# An antibody Fv against pig 14 kDa phosphohistidine phosphatase

The target, 14 kDa phosphohistidine phosphatase from Sus scrofa: AAAADLAQIPDVDIDSDGVFKYVLIRVHAVSPPGTPAGESKEIVRGYKWAEYHADIYDKVSGEMQKKGIDCECLGGGRISHQSQDKKIHVYGYSMGYGRAQHSISTEKIKARYPDYSVTWADDGY

The starting Fv, its heavy chain (HC) and light chain (LC) each numbered sequentially: VH: QVQLQESGPGLVKPSETLSLTCTVSGFSFKESALHWVRQAPGKGLEWLGVIFGDGSTDYNTPFTSRLTISVDTSKNQFSLKLSSVTAADTAVYYCARDVWFPFDHWGQGTLVTVSS VL: EIVLTQSPDFQSVTPKEKVTITCRASQSLFLILHWYQQKPDQSPKLLIKHANELDSGIPSRFSGSGSGTDFTLTINSLEAEDAATYYCQQTLKYPFTFGQGTKLEIK

This is the structural model for those sequences.
């Protein structure tokens, strides 16, 4: 069977304004037995509707499972998105999943929002 | 339904240890944190520290040598101990939840008076 | 540590008037600033989260604005029950800190 096509999965999908929880997820294309391991990439997902980091991960991993794509949560945090000022700040952590490597998340976000000031911090919350 | 309730002795002698319990219900400890905040009579709010469900903590700097916050998730209880108290530690002590938005639920508060 | 300075410390206000309270931070908070109301002998109550988002059940006469280091809480048509002390709080970095409070009394 053919490996799942990861290119159709957006690297970043986050809400446009406010402060909300986010997770960094590694997605894996499942390879047929006896072939090289499939591709993987990291994706950023963050939504205002989520009360817990697990709410985001469960939704996204459930959608990926339907497409034959395995997921691994690499941690979480929070995003402050100020679309009027073109600023995004990535910080914090998930108690259940740990602190995401925000530098990876930030590089993905910069690629999606090339005209924004995107910053991150590991200190504090 | 989220509930928080502080309990403990209302009077503590100088140099002794202040001990309080916050009993909680109606939310998951896996994605939440419990904060302690105090308010001296007629004064503003002062954040003391936070504890997470896994027992990890962060304390406000002036309290790092005197403050211990702990959790017993099997009993839905969080504890605060503040050692070597003085009259300056007289305050109403609150516990507050942090899950979705900071401090969206607070206990009713308990007054602790430090007096000989 | 991030210092929050509110202004004014105290204000005597007339019902139906517009009231503004400011909070200035010693460093940028982005949007990560919250407002609480505390009435005598009560616990603080969350009014506004993340600078400008009203908490559920809060009357629309309350609004928040600002970002970075300068934030404002506005009460557009003051009601008698709005007499209280108001605090700003940052949760960007530990230690979390509050402003010193602004007390509103009715004339």
């Amino acid at each position: 069977a053919a490996a799942a096509d990861l290119a159709q999965i957006p690297d970043v999908d986050i809400d446009s304004d406010g402060v909300f929880k986010y997770v960094l997820i590694r997605v894996h294309a499942v390879s047929p037995p006896g072939t090289p391991a499939g591709e993987s990439k990291e994706i950023v997902r963050g939504y205002k509707w989520a009360e817990y980091h697990a709410d985001i991960y469960d939704k996204v991993s459930g959608e990926m499972q339907k497409k034959g794509i395995d997921c691994e949560c690499l941690g979480g945090g929070r995003i402050s998105h100020q679309s009027q000022d073109k600023k995004i700040h990535v910080y914090g952590y998930s108690m259940g999943y740990g602190r995401a490597q925000h530098s990876i998340s930030t590089e993905k976000i910069k690629a999606r929002y090339p005209d924004y000031s995107v910053t991150w911090a590991d200190d504090g919350y | 339904q989220v509930q928080l309730q502080e309990s403990g002795p209302g009077l503590v002698k100088p140099s002794e240890t202040l001990s309080l319990t916050c009993t909680v219900s109606g939310f998951s400890f896996k994605e939440s944190a419990l904060h302690w905040v105090r308010q001296a009579p007629g004064k503003g709010l002062e954040w003391l520290g936070v504890i997470f469900g896994d027992g990890s903590t962060d304390y406000n700097t002036p309290f790092t040598s005197r403050l211990t916050i702990s959790v017993d998730t099997s009993k839905n209880q969080f504890s605060l101990k503040l050692s070597s108290v003085t009259a300056a530690d007289t305050a109403v002590y609150y516990c507050a939840r942090d899950v979705w938005f900071p401090f969206d639920h607070w206990g009713q508060g308990t007054l602790v008076t430090v007096s000989s | 540590e991030i210092v929050l300075t509110q202004s004014p410390d105290f204000q005597s206000v007339t019902p139906k008037e517009k009231v503004t309270i400011t909070c200035r931070a010693s460093q940028s908070l982005f949007l990560i600033l919250h407002w609480y109301q505390q009435k005598p002998d009560q616990s603080p109550k969350l009014l506004i989260k993340h600078a400008n988002e009203l908490d559920s059940g809060i009357p629309s006469r309350f609004s928040g604005s600002g970002s970075g280091t300068d934030f404002t809480l506005t009460i557009n048509s003051l009601e008698a029950e709005d007499a209280a002390t108001y605090y700003c709080q940052q949760t960007l970095k530990y230690p979390f800190t509050f402003g010193q409070g602004t007390k509103l009394e009715i004339k």

All structures and binding effects described here were predicted by computation, and none was measured in an experiment.

## The CDR1 loops and CDR-L2

Step 1, HC Glu31Tyr + LC Phe30Gln + LC Ile32Glu in the two CDR1 loops, scored far below the starting design, which remained the template. HC Glu31 had rested against target Tyr52 and hydrogen-bonded to His53, while LC Phe30 and LC Ile32 had covered target His89 and Tyr91, respectively. The variant could not be placed reliably. Removing an acid and making two hydrophobic contacts polar may all have hurt, but the effects could not be separated.

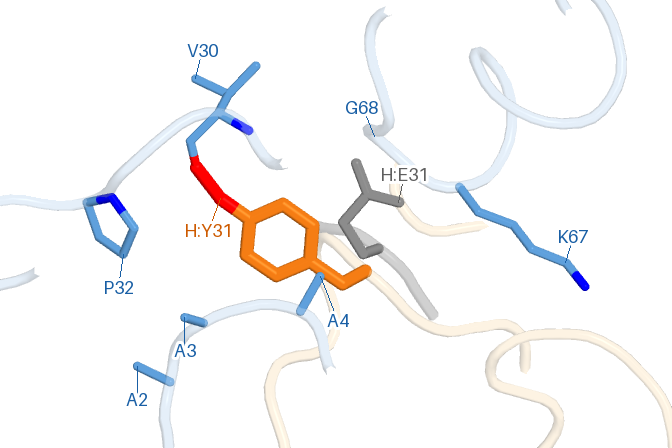
HC Glu31Tyr, with the old binder laid onto the new pose, showing the old side chain in gray, the new in orange and target residues including Val30, Pro32 and Lys67 in blue. Here and below, any dashes link polar atoms that lie close in one sampled model; the text goes by what most predictions agree on, which may be fewer bonds.

In step 2, LC Glu53Ser in CDR-L2 underperformed the template in silico. The glutamate had only grazed target Gly18, Val19 and Lys48, yet with serine the binding mode became uncertain. A longer-range attraction to Lys48 may have been lost.

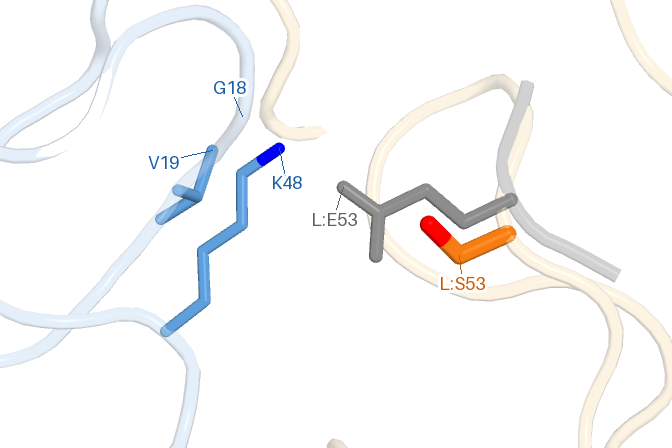
LC Glu53Ser beside target Gly18, Val19 and Lys48.

Step 3 tried LC Glu53Gln, which came out far behind in the prediction. It too lacked a dependable pose. Glutamine keeps the length of glutamate without its charge, so both replacements suggested that the charge mattered. The contacts did not explain why glutamine fared worse than serine.

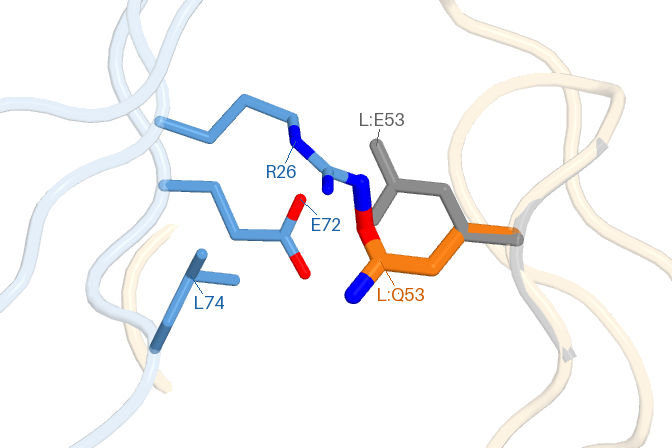
LC Glu53Gln, with the old binder overlaid on the new pose and target Arg26, Glu72 and Leu74 drawn.

## The heavy-chain loops and their light-chain partners

With HC Phe52Leu in CDR-H2, step 4, the modelled interaction got stronger, and this design became the template. Leucine lay against target Tyr93 and Met95 just as phenylalanine had. Since the partners were the same, the smaller, more flexible side chain probably fitted this hydrophobic patch more comfortably.

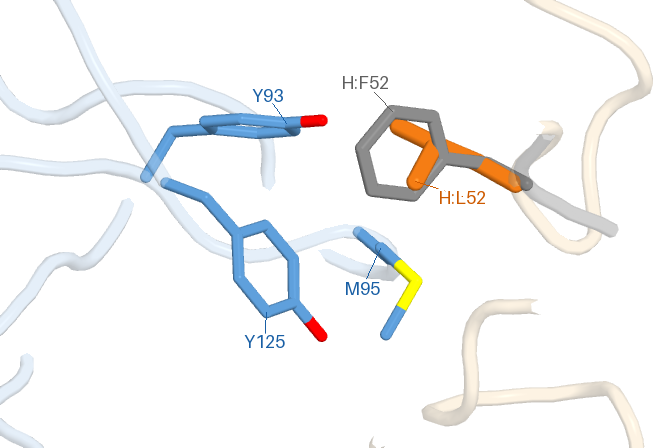
HC Phe52Leu with target Tyr93, Met95 and Tyr125.

Step 5 combined HC Ser32Asn + HC Leu52Phe + LC Glu53Thr and scored far below the new template. HC Ser32, in CDR-H1, had made only slight contact with target Met95, and the variant gave no trustworthy pose for comparison. Reversing step 4 and again removing the LC Glu53 charge were both plausible causes, though neither was isolated here.

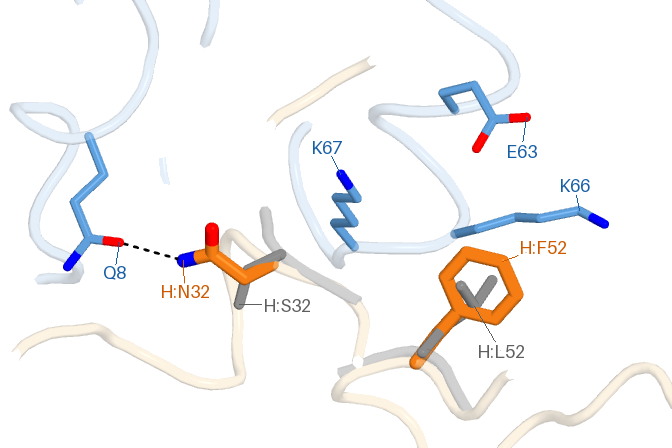
HC Leu52Phe and HC Ser32Asn, with the old binder overlaid on the new pose and target Gln8, Glu63, Lys66 and Lys67 drawn.

HC Asp98Phe + HC Phe101Ile + LC Phe30Ser, step 6, was predicted to weaken binding greatly. In CDR-H3, HC Asp98 had sat against the target's C-terminal Tyr125, whereas HC Phe101 had no consistent partner. LC Phe30 had covered target His89. No clear binding mode emerged, so crowding near Tyr125, a reshaped loop and lost aromatic packing all remained possible explanations.

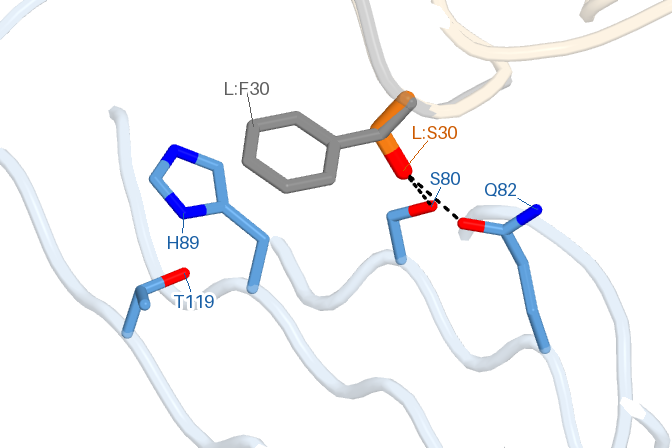
LC Phe30Ser with target Ser80, Gln82, His89 and Thr119.

Step 7, HC Lys30Arg in CDR-H1, scored about level with the template and was not kept. Both basic side chains merely brushed target Met95. Changes elsewhere may have cancelled out: among them, HC Glu31 gained a salt bridge to target Lys21, while LC Phe96 lost its contact with target Tyr125.

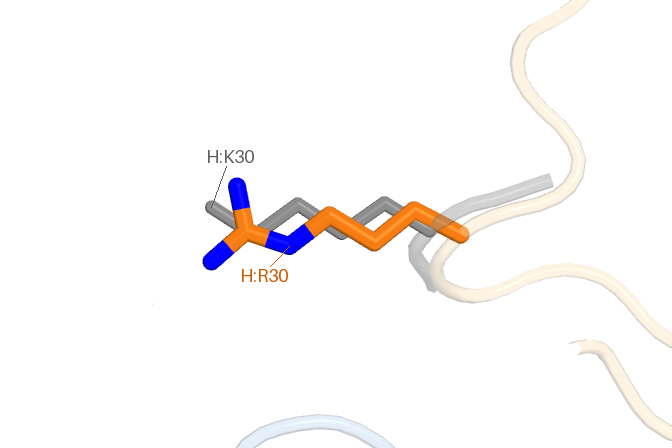
HC Lys30Arg, with no target residue close enough to be drawn.

## CDR-L1, CDR-L3 and the surrounding loops

In step 8, LC Leu31Lys in CDR-L1 underperformed by a wide margin in silico. The leucine had nestled against target Gly18, Val19 and Gln82, and the lysine variant had no well-defined position on the target. This uncharged patch probably offered nothing to compensate for burying a positive charge.

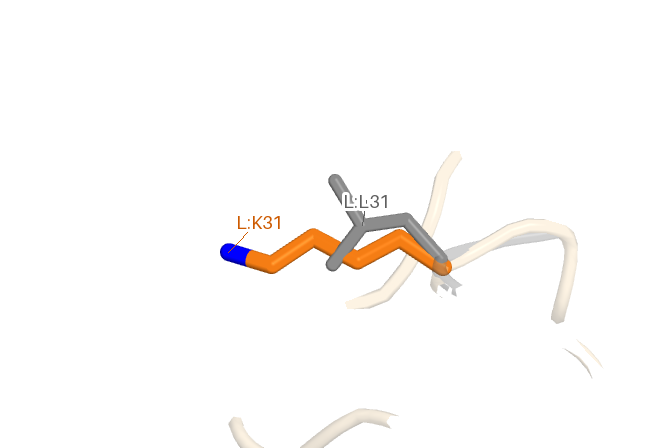
LC Leu31Lys, with the old binder overlaid on the new pose and no target residue near enough to draw.

LC Tyr94His in CDR-L3, step 9, came out behind the template in the prediction. Tyrosine had pressed against target Gly124, but histidine only skimmed Gly124 and Tyr125. The smaller, more polar ring seemed to cover the target's tail less well, and new contacts from HC Ala33 and HC Leu52 to Tyr125 did not make up the difference.

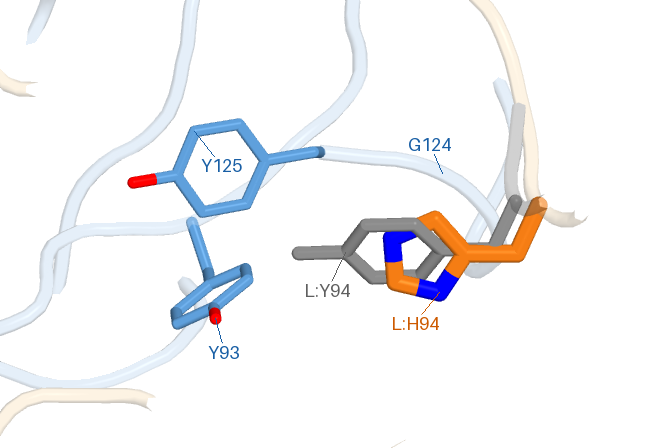
LC Tyr94His with target Tyr93, Gly124 and Tyr125.

Step 10, HC Ser32Val + HC Gly53Ser + LC Thr91Asp, was predicted to strengthen binding, and all three replacements entered the template. The two HC positions, in CDR-H1 and CDR-H2, stayed at the fringe of target Met95. In CDR-L3, LC Thr91 had hardly reached target Tyr91, whereas the aspartate formed a salt bridge with target Arg78.

HC Ala33 and HC His35 also closed in on target Tyr125, the histidine with a hydrogen bond, while LC Lys93 lost its salt bridge to target Asp123. Pairing an acid with Arg78 was an appealing explanation, but none of the three replacements was tested alone.

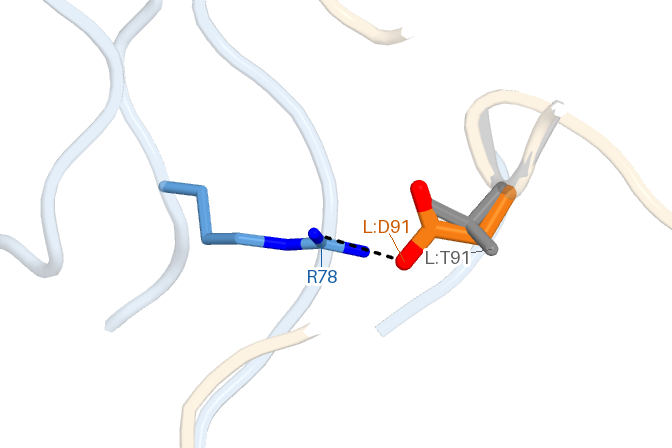
LC Thr91Asp with target Arg78.

The modelled interaction got weaker in step 11, with HC Val99Tyr + LC Ile32Ser + LC Leu92Tyr. In CDR-H3, HC Tyr99 kept valine's backbone hydrogen bond to target Lys21 and its contact with Glu51, but not with Tyr52. LC Ser32 exchanged packing against target Tyr91 for a hydrogen bond. In CDR-L3, LC Tyr92 stayed against Tyr91 and added hydrogen bonds to target Arg78, His89 and Tyr125. Meanwhile, HC Glu31 lost contacts with target His53. The extra polar bonds apparently did not repay these losses and the cost of displacing water.

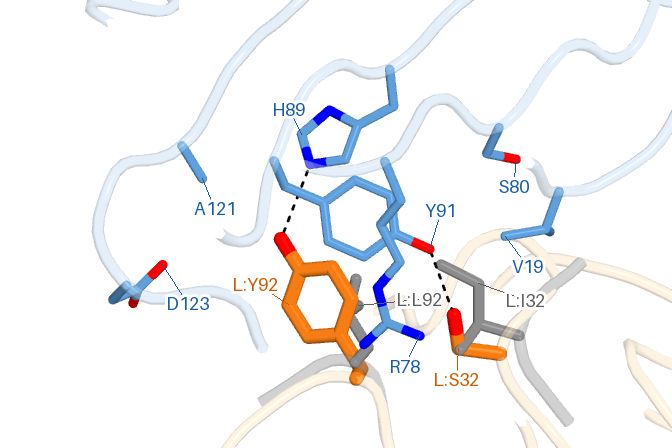
LC Leu92Tyr and LC Ile32Ser with target residues including Arg78, His89 and Tyr91.

Step 12, LC Ile32Lys alone, scored far below the template. Isoleucine had provided a nonpolar surface for target Tyr91, and with lysine the complex could not be modelled with confidence. A positive charge was probably unwelcome at this packed site, especially with target Arg78 nearby.

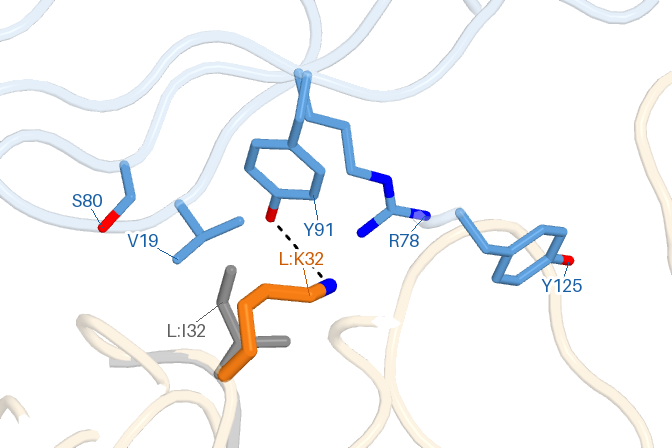
LC Ile32Lys with target Val19, Arg78, Ser80, Tyr91 and Tyr125.

LC Tyr94Leu, step 13, underperformed the template in silico. The tyrosine had lain across target Gly124 and Tyr125, while leucine scarcely reached Gly124. HC His35 and HC Leu52 also lost their hold on Tyr125. Together with step 9, this suggested that neither a small ring nor hydrophobicity alone could stand in for tyrosine.

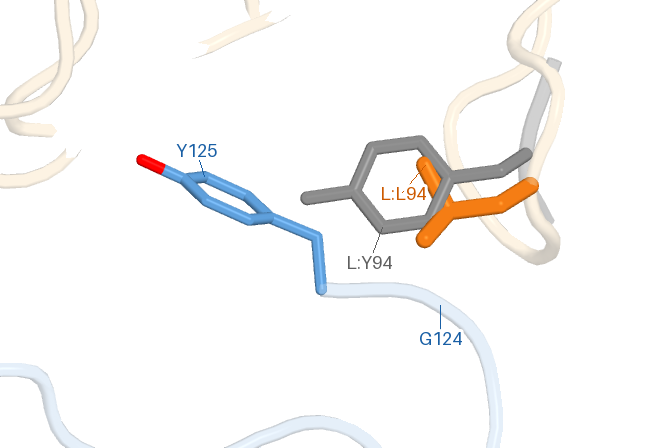
LC Tyr94Leu with target Gly124 and Tyr125.

## CDR-H1 and the target helix at His53

In step 14, HC Glu31Met was predicted to weaken binding. In the template, the glutamate had made a salt bridge to target Lys21 and hydrogen bonds to the His53 side chain and the backbone of His53 and Ala54. Methionine retained only the packing against target Tyr52. Its similar length but lack of a carboxylate pointed to those polar bonds as the important feature.

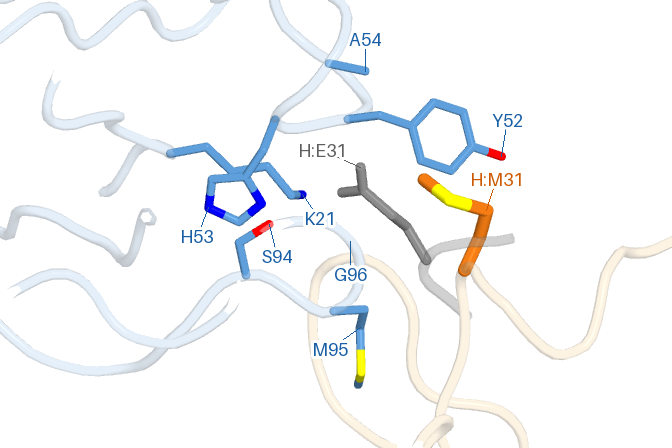
HC Glu31Met with target residues including Lys21, Tyr52, His53 and Ala54.

Step 15 applied HC Lys30Arg to the current template, came out ahead in the prediction and was carried forward. Lysine had lightly touched target Tyr52, and arginine added only a glancing contact with Ala54. Elsewhere, HC Asp54 gained a hydrogen bond to target Tyr93, and HC Trp100 exchanged contact with target Lys21 for Ala50. The arginine's own contacts did not explain the gain. Because the same replacement had been neutral in step 7, its effect may have depended on the changes from step 10.

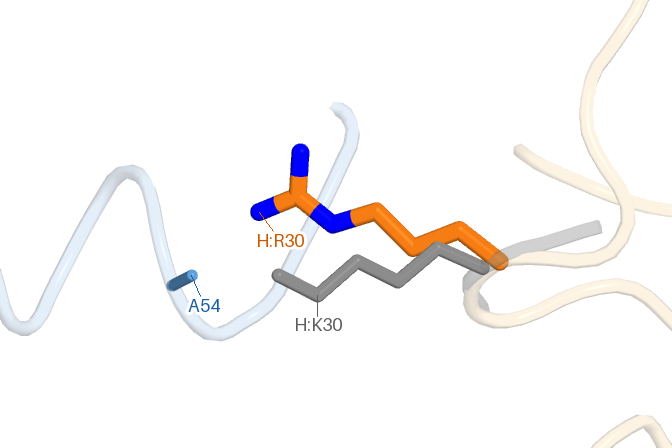
HC Lys30Arg with target Ala54.

## The CDR-L2 edge and the target's C-terminus

Step 16, LC Asp55Glu in CDR-L2, left predicted binding about the same and was not adopted. Neither acid engaged the target consistently. Contacts shifted in CDR-H3 with no net benefit: HC Trp100 gained target Val19, Phe20 and Lys21, while HC Val99 lost its backbone bond to Lys21 and its contact with Tyr52.

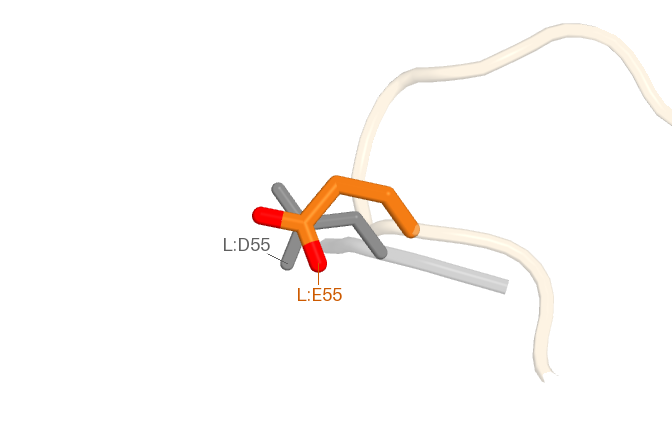
LC Asp55Glu, with no target residue within drawing distance.

LC Phe96Tyr in CDR-L3, step 17, scored below the template. Phenylalanine had leaned on target Tyr125, whereas the new tyrosine hydrogen-bonded to that residue's backbone. HC His35 and HC Asp98 both lost their hydrogen bonds to Tyr125, so the added hydroxyl seemed to disrupt more than it contributed, despite some new contacts elsewhere.

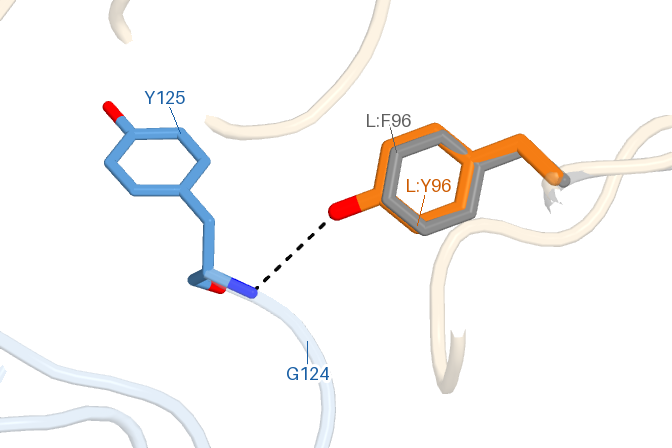
LC Phe96Tyr with target Gly124 and Tyr125.

## The interface as a whole

The best design was the template from step 15, carrying HC Lys30Arg + HC Ser32Val + HC Phe52Leu + HC Gly53Ser + LC Thr91Asp. It far outperformed the starting Fv in silico, and its interface was predicted with confidence.

Its sequence: VH: QVQLQESGPGLVKPSETLSLTCTVSGFSFREVALHWVRQAPGKGLEWLGVILSDGSTDYNTPFTSRLTISVDTSKNQFSLKLSSVTAADTAVYYCARDVWFPFDHWGQGTLVTVSS VL: EIVLTQSPDFQSVTPKEKVTITCRASQSLFLILHWYQQKPDQSPKLLIKHANELDSGIPSRFSGSGSGTDFTLTINSLEAEDAATYYCQQDLKYPFTFGQGTKLEIK

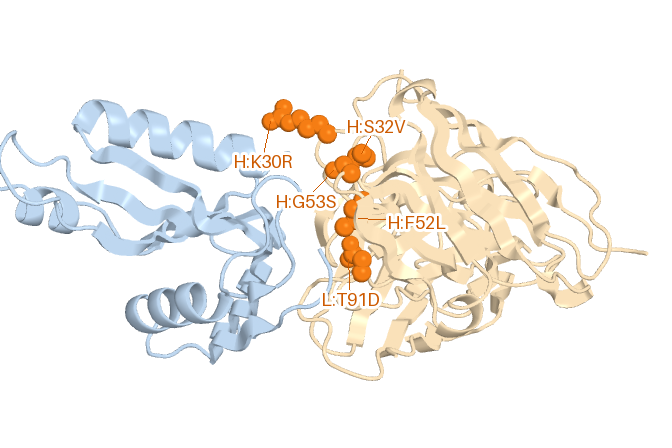
The final complex, with the target in pale blue, the binder in pale orange and side chains that differ from the start as orange spheres.

The predictions favored a binder that surrounded target Tyr125, with hydrogen bonds from HC His35 and HC Asp98 and aromatic packing from LC Tyr94 and LC Phe96. Beside that site, they preferred leucine to phenylalanine at HC 52, against target Tyr93 and Met95. They also favored nonpolar side chains at LC 31 and LC 32, facing target Val19 and Tyr91. HC Val99, HC Trp100, LC Phe30 and LC Leu92 supplied further packing, although none was tested individually.

Acids were favored at HC 31, by target His53, and at LC 53, which formed a salt bridge with target Lys48 in the final model. Support for LC Asp91 was less direct, since it arrived in a group and its bridge to target Arg78 was not among the final contacts. Arginine at HC 30 helped only in the later template.

The models argued against neutralizing HC Glu31 or LC Glu53, placing lysine on the hydrophobic face of CDR-L1, shrinking LC Tyr94, and adding hydrogen bonds at the expense of existing packing or the network around target Tyr125.